# Exploring substitutions in a nanobody against a Pseudomonas DUF1652 protein

The target was a DUF1652 domain-containing protein from Pseudomonas.

Target sequence: MEIPYPLFKELVEDEFQGMSCHCALNQDRTATLAFRLNDPKRTAYEIPAIDFASASYWDLSLLIIDLRNHLEAVEAHASLRLSA

Starting nanobody, numbered sequentially along the chain: QVQLVESGGGLAQAGGSLRLSCAASGRTFSSYSMAWFRQPPGKEREFVAAGSPSGDLTYYADSVKGRFTISRDNAKNTVYLQMNSLKPEDTAVYYCAAGEHPFTKRAEYFLYWGQGTQVTVSS

The predicted pose of the binder on its target:
């Protein structure tokens, strides 16, 4: 079952409001999440092209955990690269 | 640096099964999302399946959902694709891929790629 965009937006913006999370819908119906980080080298961070609709409804909490782990790795100055 | 080597491809009959393996070299395998893509003859490469670094979040192309299962064994640095109920349309070169994007089907967000393994399904 596809996750509706308004539900996904509400969930991630609430979960990550401490990082000023903003969720925007892309034309291809993926989402871009934008965050404010404490890292002086990288004060703003985006995760483009999240295919939120591919997650099952039951896996929403797992998606949030994966996003949190990703952001923790970015803030720990891991060398994370998102190909464009 | 990560090197990925696929294995387990070959010839199968329609309705049959194959299990692909992808062995990864590198210390940070457990931090990557892992995916399978395929390139059918004369077509563009297309997404098949992916799994989060933990392996708990998995997702599939509609064409394989219910027939294919991705799994991973982080202790063995290996990702698998169990392919059941094979169809001639599944004929393709299958590629293992690794990336740091937490949730995507788009090939450009996967940084490391294997050489591919041929899967041929006859009717």
């Amino acid at each position: 079952m596809e996750i509706p965009y308004p539900l996904f937006k509400e969930l991630v913006e609430d979960e990550f409001q401490g990082m000023s999370c903003h969720c925007a819908l892309n034309q291809d119906r993926t989402a871009t999440l934008a965050f404010r980080l404490n890292d002086p080298k990288r004060t703003a961070y985006e995760i483009p092209a999240i295919d939120f609709a591919s997650a099952s409804y039951w896996d929403l909490s797992l998606l949030i955990i994966d996003l949190r782990n990703h952001l923790e790795a970015v803030e720990a100055h891991a060398s994370l690269r998102l190909s464009a | 640096q990560v090197q990925l080597v696929e294995s387990g491809g070959g010839l199968a009959q329609a309705g049959g099964s194959l299990r692909l393996s992808c062995a990864a070299s590198g210390r940070t395998f457990s931090s990557y999302s892992m995916a399978w893509f395929r390139q059918p003859p004369g077509k563009e490469r297309e997404f098949v399946a992916a799994g989060s670094p933990s392996g708990d979040l998995t997702y599939y192309a509609d064409s394989v959902k219910g027939r294919f299962t991705i799994s991973r064994d982080n202790a063995k640095n290996t990702v698998y694709l169990q392919m059941n109920s094979l169809k001639p349309e599944d004929t393709a070169v299958y590629y293992c891929a690794a990336g740091e994007h937490p949730f995507t089907k788009r090939a450009e967000y996967f940084l490391y790629w294997g050489q591919g393994t041929q899967v041929t399904v006859s009717s």

All structures and effects on binding described here came from computation, not from experiment.

## 1. Arginine in place of Tyr112

The first candidate, with arginine in place of Tyr112 in the nanobody's CDR3 loop, came out behind the starting design in the prediction. Neither side chain held a steady contact with the target. Elsewhere, binder Glu100 lost its contacts with target Leu80 and Arg81, and binder His101 left target Leu82, so any effect was probably indirect. The starting design remained the reference.

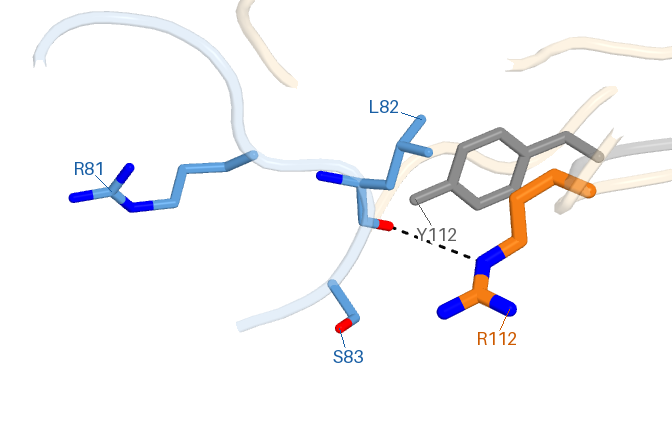
Arginine (orange) in place of Tyr112 (gray), with target Arg81, Leu82 and Ser83 in blue. Each close-up shows one of several predicted models, with close polar atoms joined by dashes; the text counts only contacts that most of the models share.

## 2. Methionine in place of Phe103

Methionine in place of Phe103, in CDR3, came out ahead in the prediction. The phenylalanine had rested against target Ile50, Asp51, Phe52, Ser54, Ala55 and Leu63. Methionine gave up Ile50 and Phe52 but kept the others, along with a hydrogen bond between its backbone and that of Asp51. A flexible nonpolar chain may have suited this patch better than a rigid ring.

The contacts with target Leu80, Arg81 and Leu82 disappeared here too, so their loss alone did not decide a candidate's fate. This design became the reference, and Met103 was carried forward.

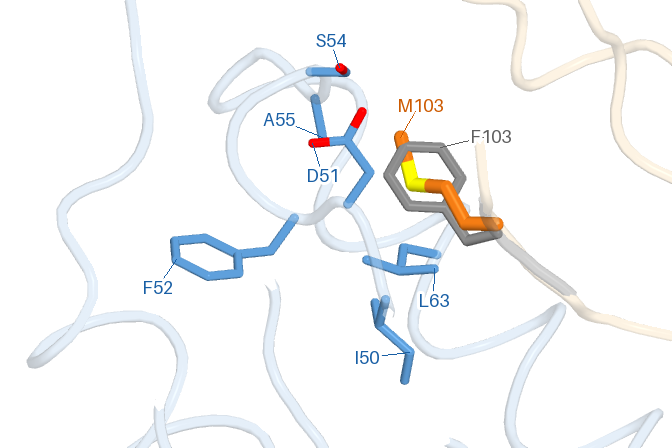
Methionine in place of Phe103, among target Ile50, Asp51, Phe52, Ser54, Ala55 and Leu63.

## 3. Alanine in place of Ser54

With alanine in place of the binder's Ser54, in CDR2, the candidate fell behind the reference. Serine had only grazed target Asp66, and alanine made no lasting contact. A hydroxyl may be a better neighbour for that carboxylate than a methyl group, though so faint a contact explained little.

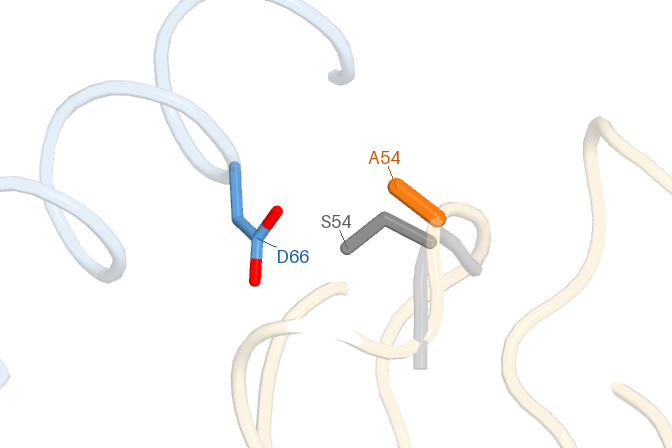
Alanine in place of binder Ser54, shown with target Asp66.

## 4. Phenylalanine in place of Tyr59

The prediction put phenylalanine in place of Tyr59, in CDR2, behind the reference. Both rings lay against the target's Ser54. With the hydroxyl gone, binder Met103 gained packing against target Ile50 and Phe52, while binder Lys105 lost a salt bridge to target Asp51. The charge pair may have been worth more than the added packing.

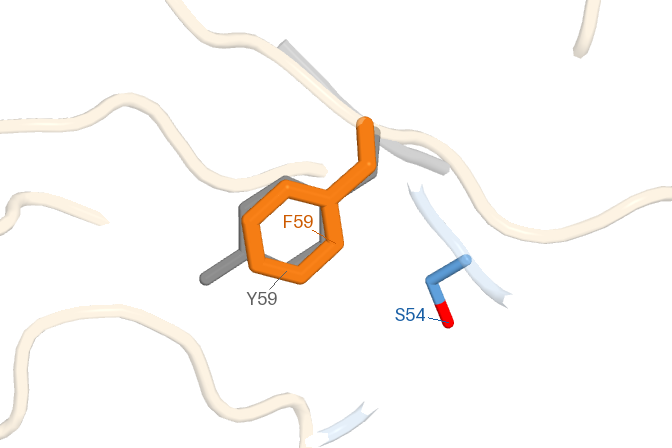
Phenylalanine in place of Tyr59, beside target Ser54.

## 5. Isoleucine in place of Thr104

Isoleucine in place of Thr104, in CDR3, came out far behind. Threonine had formed a hydrogen bond to the backbone of target Ala49, whereas the candidate could not be placed reliably on the target. Isoleucine is larger and has no hydroxyl, so either crowding or the missing bond could have been responsible.

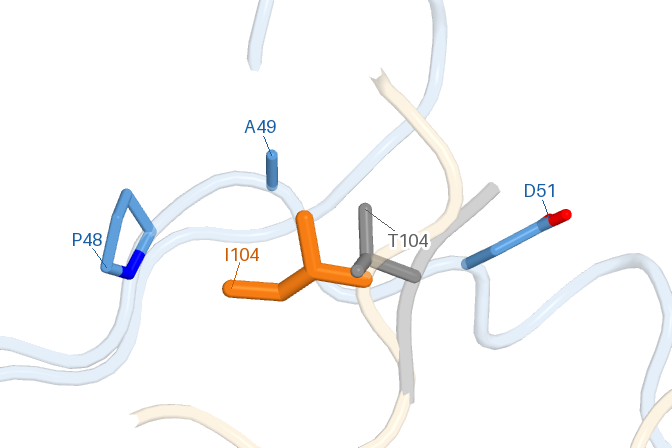
Isoleucine in place of Thr104, with target Pro48, Ala49 and Asp51.

## 6. Threonine in place of Arg106

A candidate carrying threonine in place of Arg106, in CDR3, finished far behind the reference. Arginine had made a salt bridge with target Asp28 and leaned against target Ala49. No dependable model of the new complex emerged, plausibly because short, neutral threonine offers neither arginine's reach nor its charge.

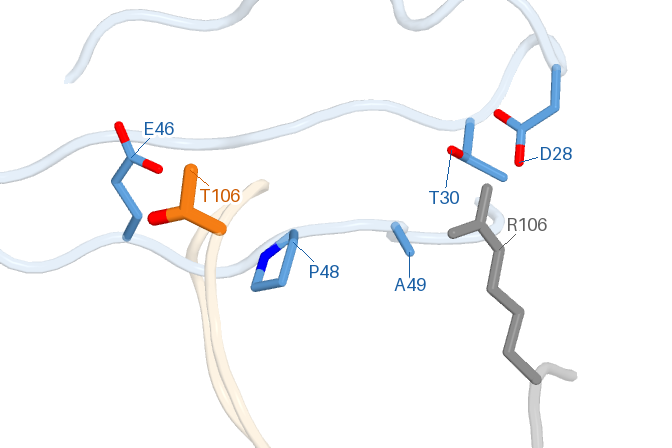
Threonine in place of Arg106, overlaid on the reference pose with target Asp28, Pro48 and Ala49.

## 7. Arginine in place of Glu100

Arginine in place of Glu100, in CDR3, left the candidate far behind in the prediction. The glutamate had used its backbone to hydrogen-bond with target His70, something arginine could in principle also do. Yet the candidate's position on the target became uncertain, suggesting that the reversed charge or extra length disturbed the loop.

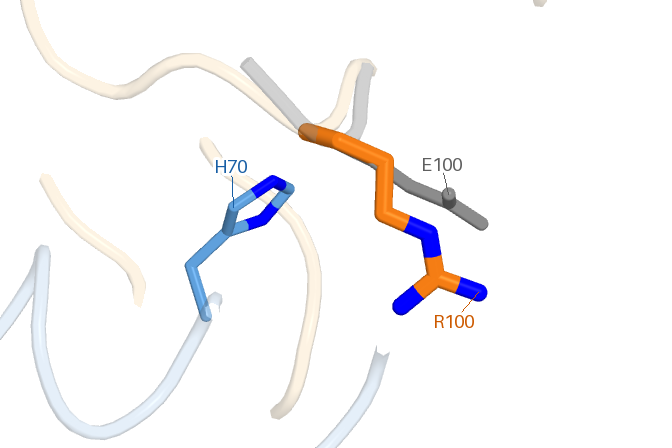
Arginine in place of Glu100, superimposed on the reference pose with target His70.

## 8. Tryptophan in place of Pro102

With tryptophan in place of Pro102, in CDR3, the design dropped far behind. Proline had nestled against Ile47 on a target strand and Leu67 and His70 on a target helix. The candidate yielded no trustworthy arrangement. The indole may have been too large for that space, and the loop also lost proline's backbone restraint.

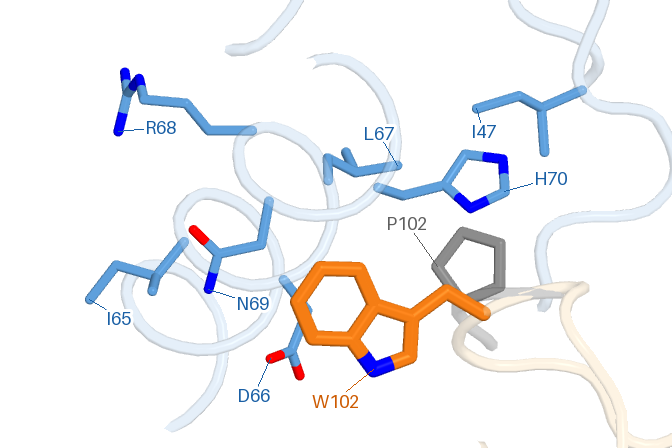
Tryptophan in place of Pro102, laid over the reference pose with target Ile47, Leu67 and His70.

## 9. Valine in place of Thr104

Valine in place of Thr104, in CDR3, came out far behind the reference. Its contacts could not be assigned with confidence. Valine nearly matches threonine in shape but has a methyl where the hydroxyl was. This pointed to the lost hydrogen bond to target Ala49, more than bulk, as the likely problem for isoleucine as well.

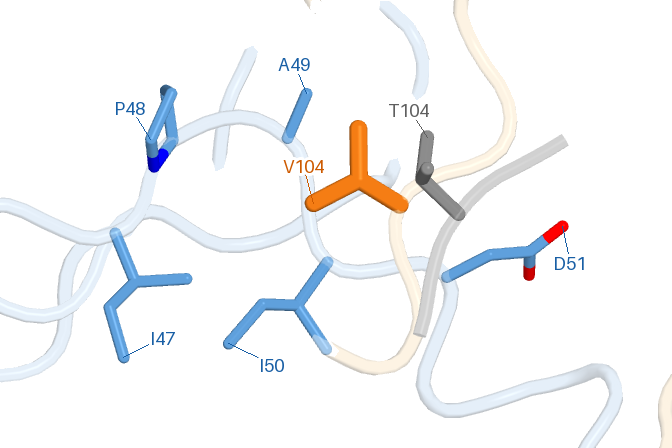
Valine in place of Thr104, alongside target Ile47 through Asp51.

## 10. Aspartate in place of Pro53

In the prediction, aspartate in place of Pro53, in CDR2, landed behind the reference. Proline had just brushed target Asp66, and the substitution set a negative charge close to that acidic side chain. Repulsion was the likely cost: even a position with little contact can be sensitive to charge.

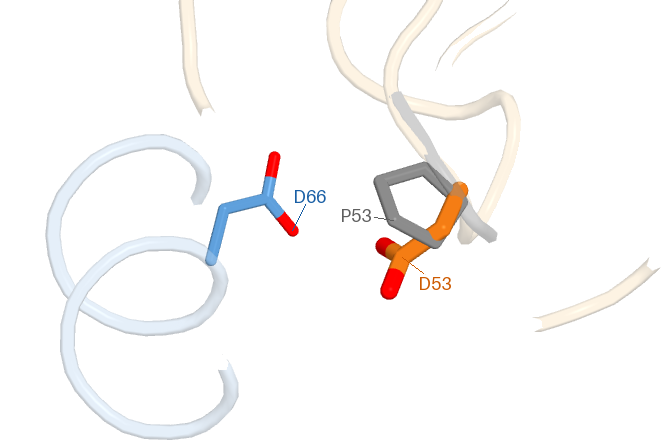
Aspartate in place of Pro53, with target Asp66.

## 11. Glutamate in place of Pro102

Glutamate in place of Pro102 put this CDR3 candidate far behind. Proline's fit against target Ile47, Leu67 and His70 gave way to an unresolved interface. Glutamate is much smaller than tryptophan, but a carboxylate was probably costly to bury among these largely nonpolar neighbours.

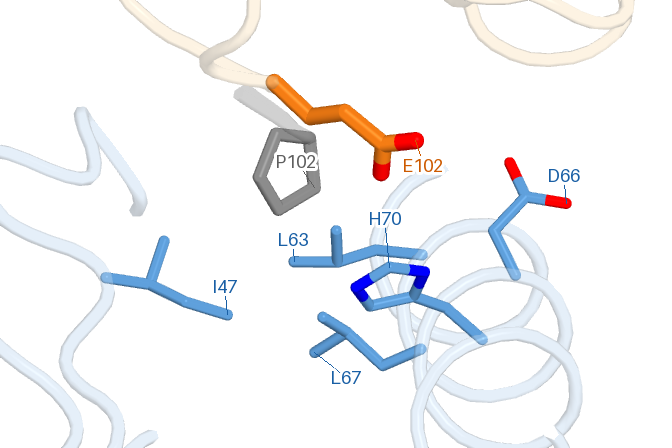
Glutamate in place of Pro102, with target Ile47, Leu63, Asp66, Leu67 and His70.

## 12. Histidine in place of Pro102

The candidate with histidine in place of Pro102 also ended far behind. It gave no convincing pose, so whether the imidazole could reach proline's partners was unclear. Because histidine is mostly neutral, charge alone seemed unlikely to explain this position's sensitivity.

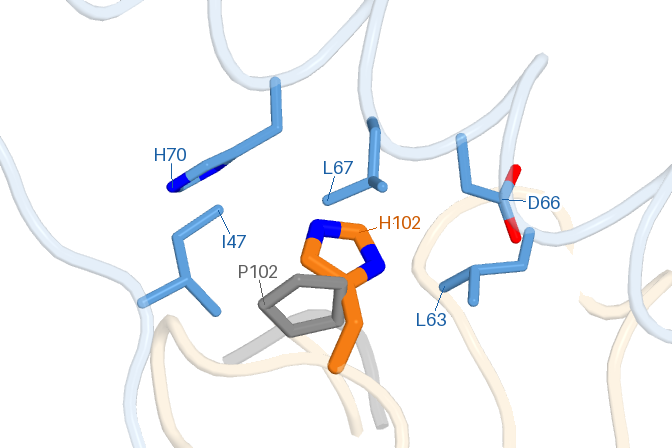
Histidine in place of Pro102, among target Ile47, Leu63, Asp66, Leu67 and His70.

## 13. Lysine in place of Pro102

Lysine in place of Pro102 fell far behind in the prediction. Again, no reliable contacts replaced those with target Ile47, Leu67 and His70. Aromatic, acidic and basic replacements had fared alike, suggesting that proline's compact shape, its hold on the loop, or both mattered.

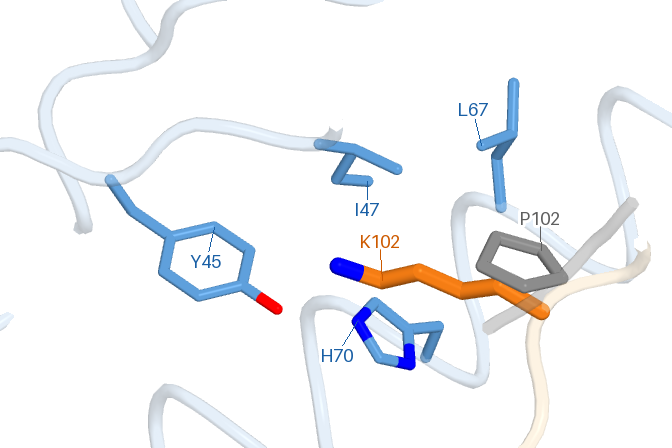
Lysine in place of Pro102, overlaid on the reference pose with target Tyr45, Ile47, Leu67 and His70.

## 14. Aspartate in place of Glu100

Aspartate in place of Glu100, in CDR3, came out about level with the reference and was not adopted. Both residues hydrogen-bonded to target His70 through their backbones. Set beside the arginine result, this suggested room for a shorter acidic side chain, without separating the roles of charge and size.

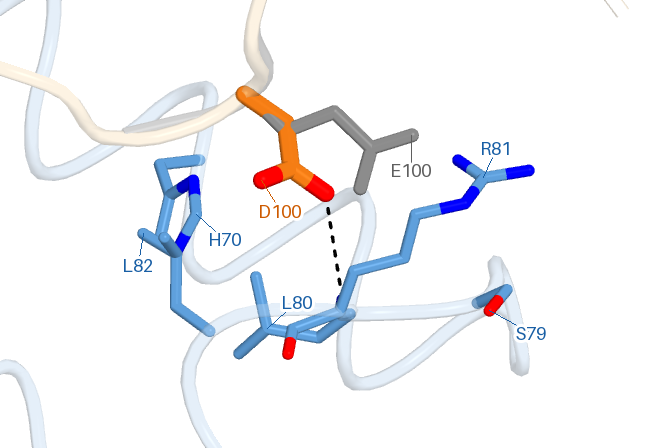
Aspartate in place of Glu100, with target His70 and Ser79 through Leu82.

## 15. Tyrosine in place of His101

With tyrosine in place of His101, in CDR3, the candidate moved ahead in the prediction. Histidine had touched target Ile47 and Ile50 and hydrogen-bonded to the backbone of target Pro48. Tyrosine simply packed against Pro48. Meanwhile, binder Met103 gained contact with target Ile50, and binder Ser52 lost a hydrogen bond to target Asp66.

Aromatic rings often pair well with proline, and this, with the added methionine contact, may have outweighed the lost bonds. The candidate became the reference, carrying Tyr101 and Met103 forward.

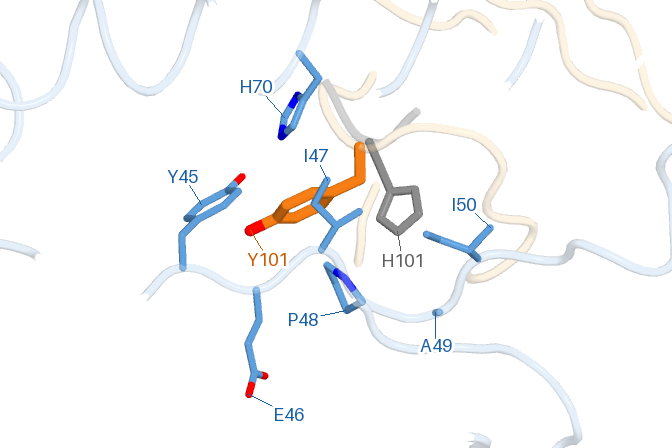
Tyrosine in place of His101, with target Tyr45 through Ile50 and His70.

## 16. Lysine in place of Thr104

Lysine in place of Thr104, in CDR3, came out far behind the new reference. The modelled complex was too uncertain to interpret. Lysine can donate hydrogen bonds, but its amine probably lay too far out to reproduce threonine's bond to the backbone of target Ala49.

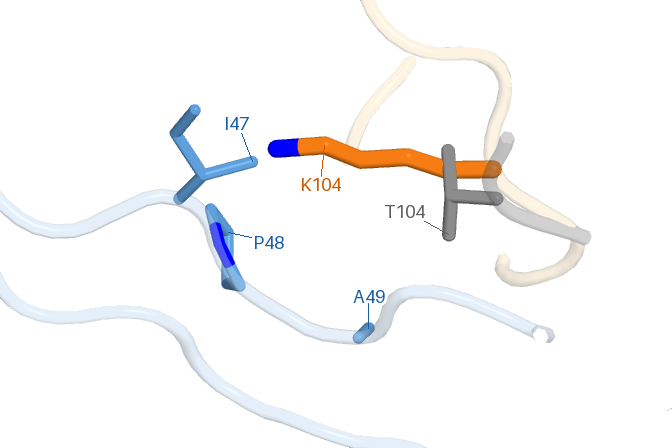
Lysine in place of Thr104, superimposed on the reference pose with target Ile47, Pro48 and Ala49.

## The resulting design

The best design combined methionine in place of Phe103 with tyrosine in place of His101. It came out far ahead of the start in the prediction, with a confidently modelled interface.

Final sequence: QVQLVESGGGLAQAGGSLRLSCAASGRTFSSYSMAWFRQPPGKEREFVAAGSPSGDLTYYADSVKGRFTISRDNAKNTVYLQMNSLKPEDTAVYYCAAGEYPMTKRAEYFLYWGQGTQVTVSS

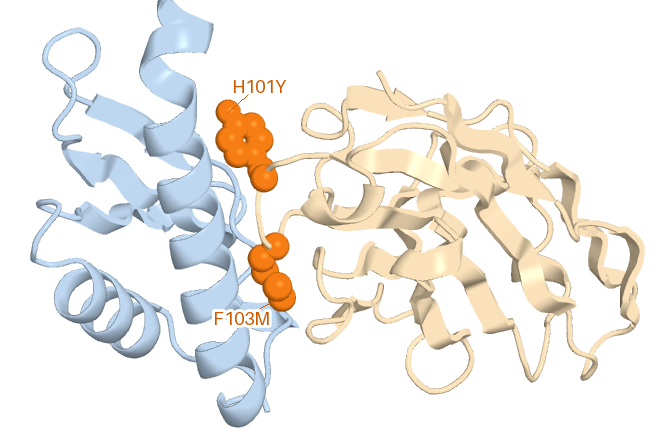
The whole complex, with the target pale blue, the binder pale orange, and the Tyr101 and Met103 side chains as orange spheres.

## What this target wants from a binder

The predictions favored an interface carried by CDR3. For packing, they preferred tyrosine at binder position 101 against target Pro48, proline at 102 against Ile47, Leu67 and His70, and flexible methionine at 103 against Ile50, Ser54, Ala55 and Leu63. Binder Tyr109 covered target Pro48 and Ala49, while Asp56, Leu57 and Tyr59 of CDR2 met helical parts of the target.

The favored polar contacts joined binder Thr104 to the target's Ala49 backbone, and the positive binder residues Lys105 and Arg106 to target Asp51 and Asp28, respectively. Either acidic residue served at binder position 100, whose backbone bonded to target His70.

The predictions weighed most heavily against replacing binder Pro102 or Thr104, trading Arg106 for a short neutral residue, or putting arginine at 100. Less severely, they disfavored a negative charge at 53 beside target Asp66, arginine at 112, and removing the hydroxyl from binder Ser54 or Tyr59.